# Fitting a nanobody to the charged helices of SdhE

A surface crowded with carboxylates is an awkward thing to bind. Water already solvates those groups well, so a binder that covers them has to offer salt bridges or hydrogen bonds in exchange. The mostly helical site considered here, on the FAD assembly factor SdhE from Pseudomonadota, complicates matters by mixing its acids with arginines and hydrophobic patches.

Target sequence: MPQEIDPQARRRRVQYRANHRGTKEMDILLGRFADATLEQMTAGELVLFEQMLALPDPQLDGWIRGDQPPEIFADLIERIRAFHRF

The binder is a 124-residue nanobody, starting from this sequence: QVQLVESGGGLVQAGDSLRVSCAGSGFTGPPVRMGWFRQAPGKEREFVASIGIEGLIYYADSVRGRFTISRDNAESMMYLQMNSLKPEDTAVYYCAAYERFAPSARDADYFAYWGQGTQVTVSS

Structure prediction before any mutation:
């Protein structure tokens, strides 16, 4: 059977996870970015963002604030930095 | 339509420096990532360096510390300053770019646009 390919369900899941990080700061960093950008993402971009959101917030926060991210997330982190004008 | 044009290649001696440039046109906005790849005769094309729209840089281990990549988004230019050149750096150097973020900063398969290349030859 093909894997789930309902992009609307994936967008809802990603939007929920980005907005429910457990701290207001991380909700703002990830949730506001998701709210502004998810409808414009391709399927590949959504999968990548979902993969990144599964990682621990201290790591994501460090990457967003200037630490070198792993190559897989480099472009996405740069887009999040640009959104918040870091 | 997107075009990438390399310049600045040439013949130099081992230990010399050389700067190659890439001029881009036809992008609707600055590309997400630009990079340099190279291909020596009889070898597969290999990653050299890439730089993202916000300046995040990755280098191949073989060039780290000797090469410096930079980009000028306003002028649609990318540069590769190559110091301490070795005969092993002899190759055609290709400029490449893409506009959608990708799960890799060095995998050639994600780079949508390519220049025709500029030859760099390092003699001993």
């Amino acid at each position: 059977m093909p894997q789930e390919i309902d992009p609307q369900a994936r967008r809802r899941r990603v939007q929920y996870r980005a907005n429910h990080r457990g701290t207001k700061e991380m909700d703002i960093l990830l949730g506001r970015f998701a709210d502004a950008t998810l409808e414009q993402m391709t399927a590949g971009e959504l999968v990548l963002f979902e993969q990144m959101l599964a990682l621990p917030d201290p790591q994501l926060d460090g990457w967003i604030r200037g630490d070198q991210p792993p190559e897989i997330f480099a472009d996405l982190i740069e887009r999040i930095r640009a959104f918040h004008r870091f | 339509q997107v075009q990438l044009v390399e310049s600045g290649g040439g013949l130099v001696q081992a230990g010399d420096s050389l700067r190659v440039s890439c001029a881009g046109s036809g992008f609707t906005g600055p590309p997400v990532r630009m990079g340099w790849f190279r291909q020596a005769p009889g070898k597969e094309r290999e990653f050299v360096a890439s730089i993202g729209i916000e300046g995040l840089i990755y280098y191949a281990d073989s060039v780290r510390g000797r090469f410096t990549i930079s980009r000028d988004n306003a002028e649609s230019m990318m540069y590769l300053q190559m110091n301490s050149l070795k005969p092993e750096d002899t190759a055609v150097y290709y400029c490449a770019a893409y506009e959608r973020f990708a799960p890799s900063a060095r995998d050639a398969d994600y780079f949508a646009y390519w220049g025709q290349g500029t030859q760099v030859t390092v003699s001993s």

Residues are numbered sequentially along each chain, not by an antibody scheme. Every structure and binding outcome here is computed, and none has been measured. Each variant is built on the running best, initially the starting design, and compared with it.

## 1. What does R33G do in CDR1?

The binder's R33 forms salt bridges with the target's D75 and E78. With glycine there, the model rates the nanobody far less likely to bind and cannot place it reliably. Removing a positive charge from between these acids probably takes away a central anchor.

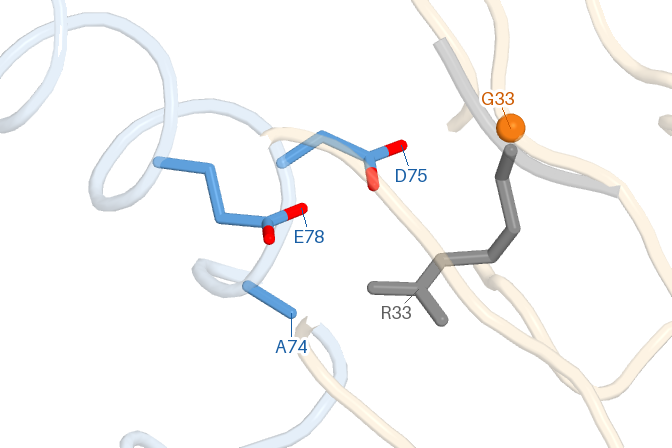
R33G laid onto the earlier pose near A74, D75 and E78, with the old side chain gray, the new one orange and target residues blue. The close-ups each come from a single predicted structure, whose polar contacts are dashed; only those that persist from model to model count as bonds in the text.

## 2. How does P103S fare in CDR3?

The binder's P103 only grazes the target's L48, E71 and I72. The serine variant is less likely to bind, by the model, and its placement is uncertain. Proline may help shape the loop in this design, though such light contacts explain little.

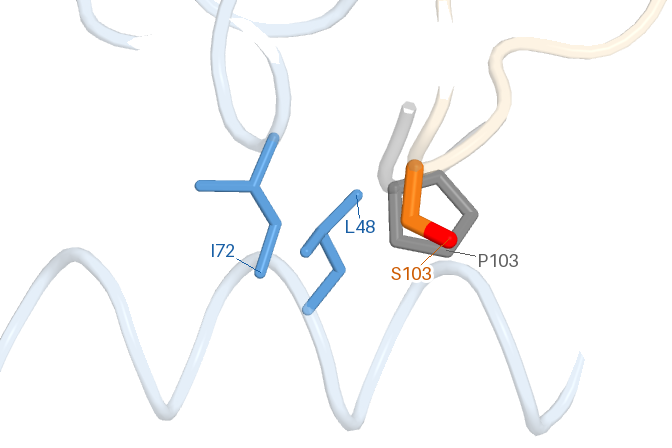
P103S beside the target's L48 and I72.

## 3. What happens with G52R in CDR2?

The binder's G52 makes faint contact with the target's E78. Arginine makes binding far less likely, according to the model, which finds no dependable pose. The charge looks complementary, but there may be no room for a side chain.

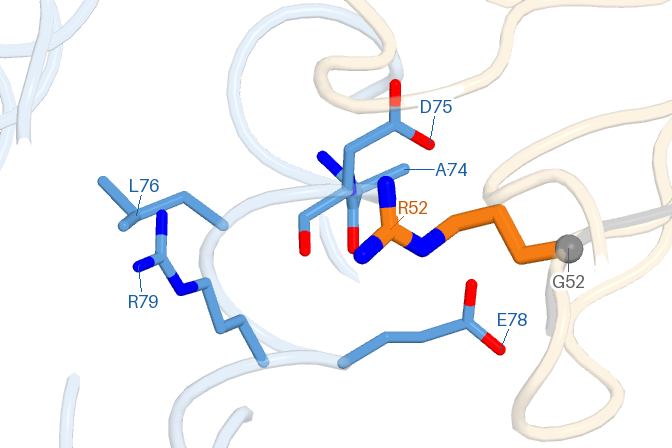
G52R laid onto the earlier pose near the target's A74, D75, L76, E78 and R79.

## 4. What does F101I change?

F101, in the binder's CDR3, rests against the target's M41, E45, L48, D75, L76 and R79. By the model, the isoleucine variant is more likely to bind, and it becomes the running best.

I101 gives up M41 and L48, keeps the other contacts and adds a backbone hydrogen bond to E45. A smaller hydrophobic side chain may let the loop settle where its backbone can reach that acid.

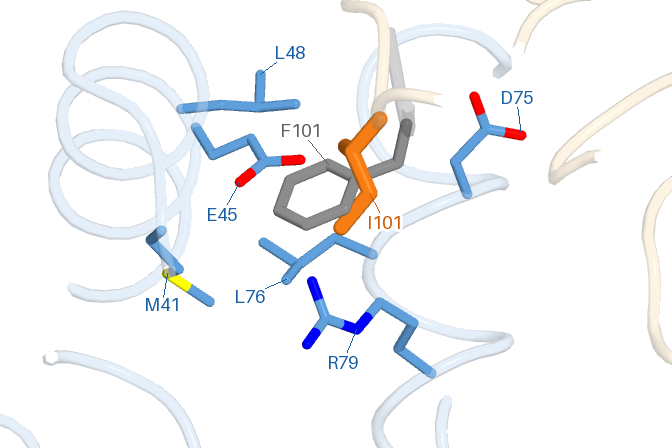
F101I among the target's M41, E45, L48, D75, L76 and R79.

## 5. How does P103L compare?

In the running best, the binder's P103 sits against the target's L48 and I72. Leucine leaves the design far less likely to bind in the model, with no trustworthy pose. Although the neighbors are hydrophobic, its bulk may be too much for this turn of the loop.

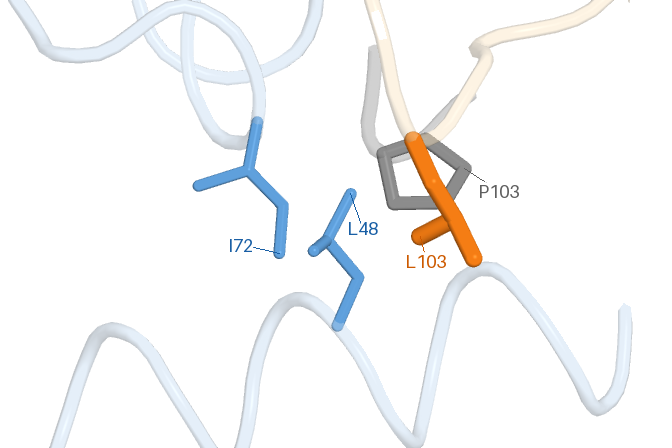
P103L beside the target's L48 and I72.

## 6. What comes of Y98R+A102K?

Both CDR3 positions meet the target's D75: Y98 leans on it and hydrogen-bonds to it, while A102 bonds through its backbone. The model finds the pair more likely to bind, so both swaps join F101I in the running best.

R98 forms a salt bridge with D75, and K102 keeps the backbone bond. The binder's S104 and A105 gain hydrogen bonds to the target's E71, while its I53 trades a backbone bond to E78 for close contact. Extra positive charge plausibly suits this acidic surface, but neither swap can be credited alone.

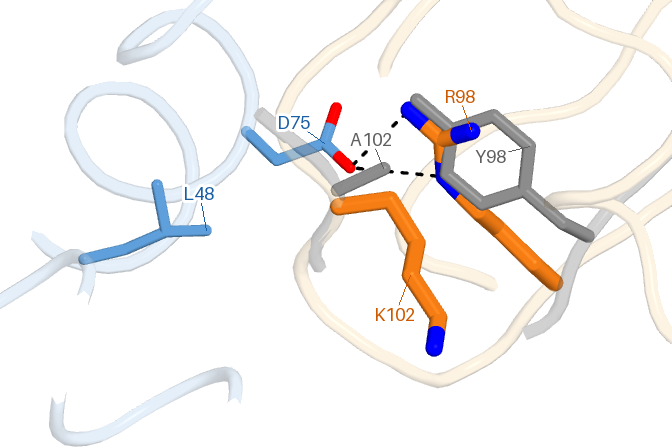
Y98R+A102K near the target's L48 and D75.

## 7. Where does Y58F lead?

Y58, in the binder's CDR2, lies against the target's E71 and A74. With phenylalanine, the modelled likelihood of binding is about the same, and the swap is not kept. F58 makes the same contacts, suggesting that the hydroxyl adds little.

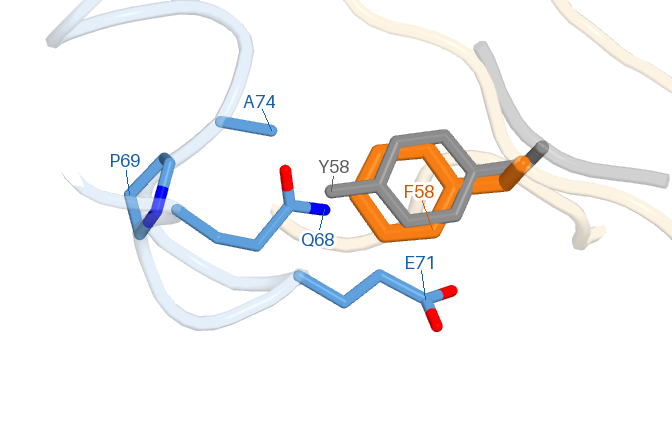
Y58F near the target's Q68, P69, E71 and A74.

## 8. What is the effect of V32K?

The binder's V32, in CDR1, nestles against the target's D75 and R79. Binding is less likely with lysine, by the model.

K32 merely brushes E78. The binder's I101 and S104 lose their hydrogen bonds to E45 and E71, although CDR2 gains contact with the target's Q68. A long, positive side chain is probably a poor neighbor for R79.

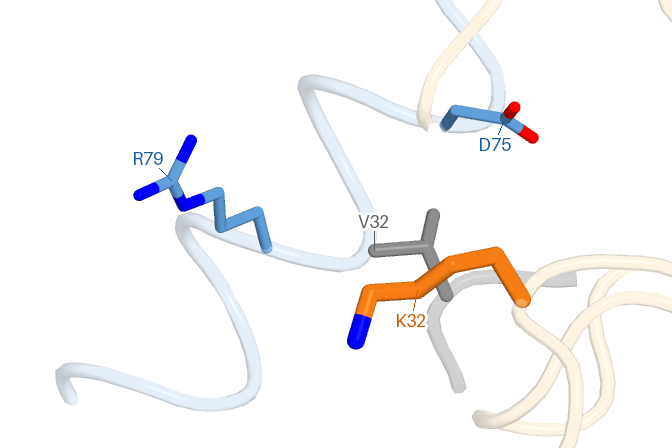
V32K beside the target's D75 and R79.

## 9. What does G52S bring?

The binder's G52 still just skims the target's E78. Even this small swap makes the nanobody far less likely to bind, by the model.

S52 touches and hydrogen-bonds to E78, but that acid loses its salt bridge with the binder's R33, its contact with I53 and its backbone bond with G55. The new bond seems to displace a more valuable network, again suggesting that this space needs to stay empty.

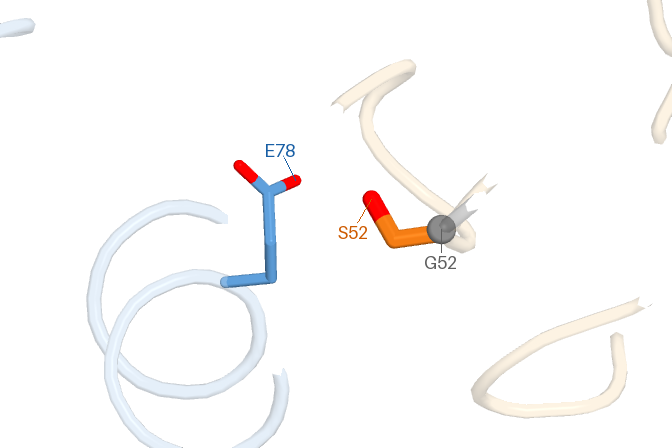
G52S beside the target's E78.

## 10. How does G52R behave in this background?

Arginine again replaces the binder's glycine at the edge of the target's E78, now with the CDR3 swaps in place. The model judges it far less likely to bind and gives no reliable pose. Crowding around E78 remains the likeliest explanation.

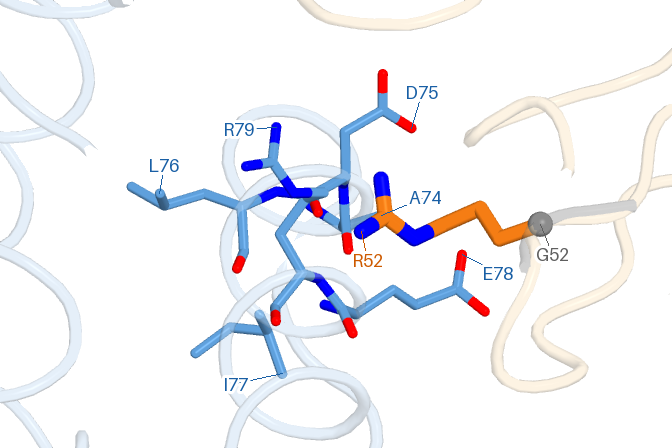
G52R laid onto the earlier pose near the target's A74, D75, L76, I77, E78 and R79.

## 11. What follows from R98S+R106Y?

In CDR3, R98 forms a salt bridge with the target's D75, and R106 does so with E71. Together, the swaps make binding far less likely in the model.

S98 has no lasting contact with the target, and Y106 touches E71 without pairing its charge. The binder's A105 also loses its close fit against E71. The missing salt bridges probably explain the drop, though their shares cannot be separated.

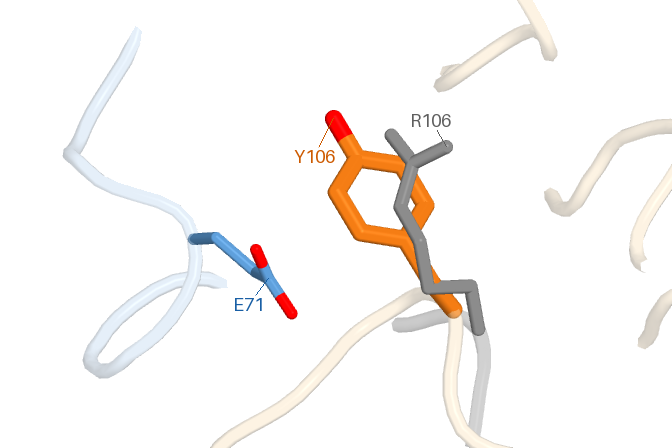
R106Y beside the target's E71.

## 12. What does G55M do in CDR2?

The binder's G55 hydrogen-bonds to the target's E78 through its backbone. The methionine variant is about as likely to bind, by the model, and glycine stays. M55 keeps that bond, and the binder's I53 adds one of its own. Because the contact uses the backbone, the side chain may matter little.

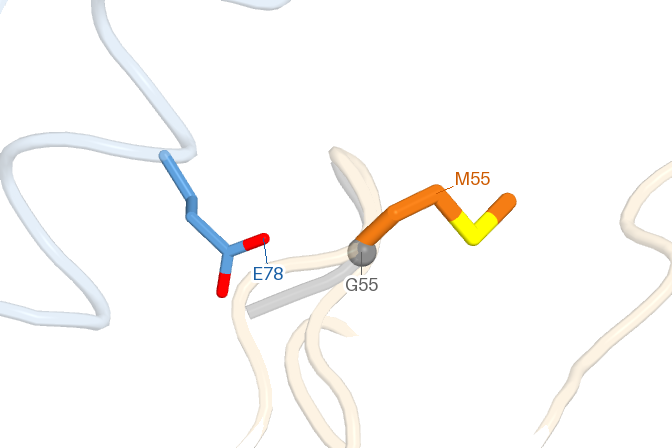
G55M beside the target's E78.

## 13. How does R100S play out?

R100, in the binder's CDR3, hydrogen-bonds to the backbone of the target's Q40 and lies along E45 in a salt bridge. With serine, the model considers binding less likely.

S100 only brushes E45 and D75, and the binder's S104 and A105 lose their hydrogen bonds to E71. New CDR2 contacts with Q68 apparently do not compensate. Arginine's reach and charge probably steady the whole loop.

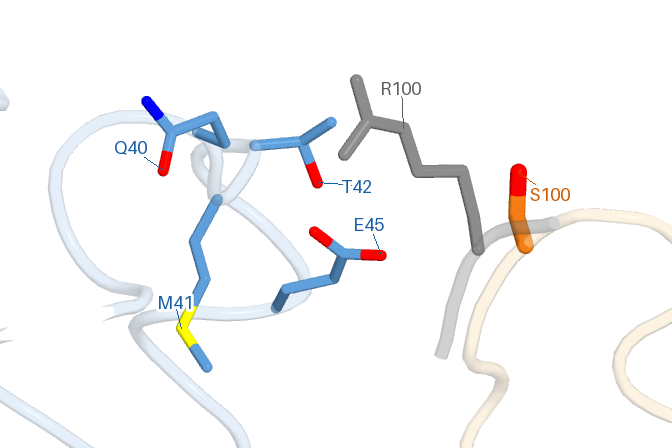
R100S near the target's Q40, M41, T42 and E45.

## 14. What happens with V32T?

The binder's V32 still rests on the target's D75 and R79. Threonine makes the design more likely to bind, by the model, and enters the running best.

T32 preserves both contacts and adds a hydrogen bond to R79. It has nearly valine's shape, with a hydroxyl replacing a methyl, so it probably gains a polar partner without disturbing the fit.

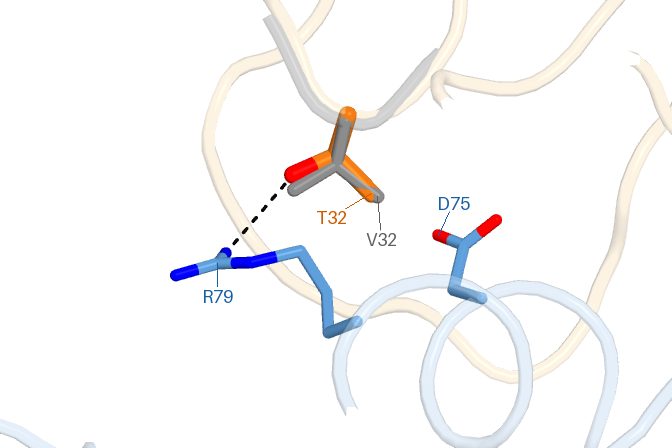
V32T beside the target's D75 and R79.

## 15. What does I53R change?

I53, in the binder's CDR2, presses against the target's E78. The model rates the arginine variant less likely to bind.

R53 bonds to E78 through its backbone, but its charge lands near the target's R79. The binder's T32 loses its snug fit against R79, as does E54 against R81 and R85. Repulsion plausibly outweighs the contacts CDR2 gains with Q68 and P69.

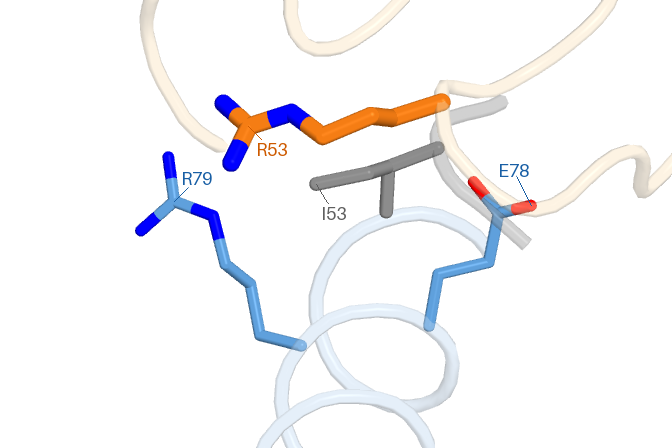
I53R near the target's E78 and R79.

## 16. How does Y58I fare?

The binder's Y58 covers the target's E71 and A74. With isoleucine, binding becomes far less likely, by the model.

I58 touches Q68 and E71 but leaves A74. The binder's E54 loses contact with the target's R81 and R85, including a salt bridge to the latter. Branching close to the backbone may push CDR2 out of position.

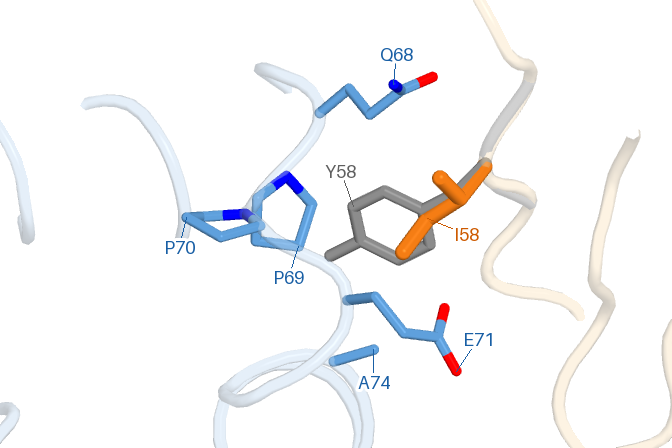
Y58I near the target's Q68, P69, P70, E71 and A74, with the old binder laid onto the new pose.

## 17. What about Y58S?

Serine replaces the same binder ring that lies against the target's E71 and A74. The model finds it about as likely to bind, and tyrosine stays. S58 scarcely reaches E71, so the ring's contacts appear dispensable. Isoleucine's problem is therefore more plausibly its shape than the missing ring.

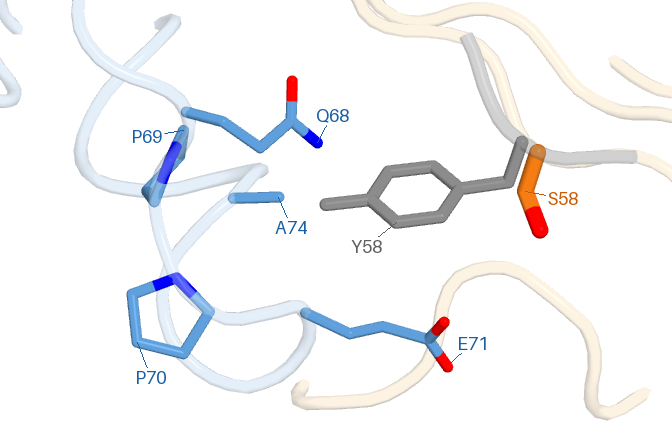
Y58S near the target's Q68, P69, P70, E71 and A74.

## 18. How does P103S behave in this background?

The binder's P103 now rests on the target's I72. Serine leaves the modelled likelihood of binding essentially unchanged and is not kept.

S103 contacts both L48 and I72. The same swap was unfavorable in the starting design, so the intervening changes may have made the loop less dependent on proline.

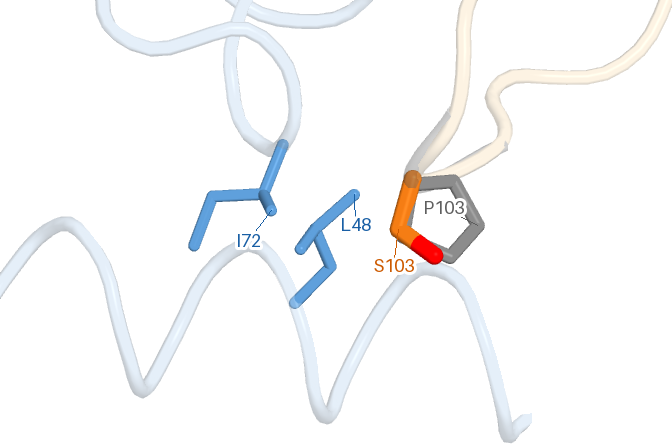
P103S beside the target's L48 and I72.

## What this target wants from a binder

The best design carries V32T+Y98R+F101I+A102K. By the model, it is far more likely to bind than the starting nanobody, and its interface is predicted with confidence.

Final sequence: QVQLVESGGGLVQAGDSLRVSCAGSGFTGPPTRMGWFRQAPGKEREFVASIGIEGLIYYADSVRGRFTISRDNAESMMYLQMNSLKPEDTAVYYCAARERIKPSARDADYFAYWGQGTQVTVSS

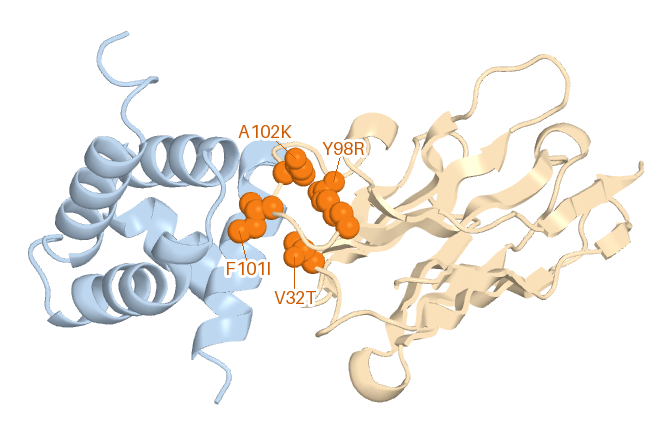
The final complex, with the target pale blue, the binder pale orange and side chains that differ from the start as orange spheres.

The predictions favor positive charges placed directly on the target's acids: the binder's R33 on D75 and E78, R98 on D75, R100 on E45 and R106 on E71. The evidence is clearest for R33 and R100, which were swapped individually. Backbone hydrogen bonds reinforce these pairs, from binder positions 54 to 56 to E78 and from CDR3 to E45, D75 and E71. The binder's E54 supplies a negative partner for the target's R85.

Elsewhere, the predictions favor a compact hydrophobic residue at binder position 101, against the target's L76, and a small hydrogen-bonding one at 32, beside R79. Position 55 tolerates methionine, and 58 accepts phenylalanine or serine.

They disfavor adding a side chain at 52, leucine at 103, isoleucine at 58, and positive charge at 32 or 53, where the target's R79 is close. Even on this acidic surface, an added charge appears to help only where it has room and no like-charged neighbor.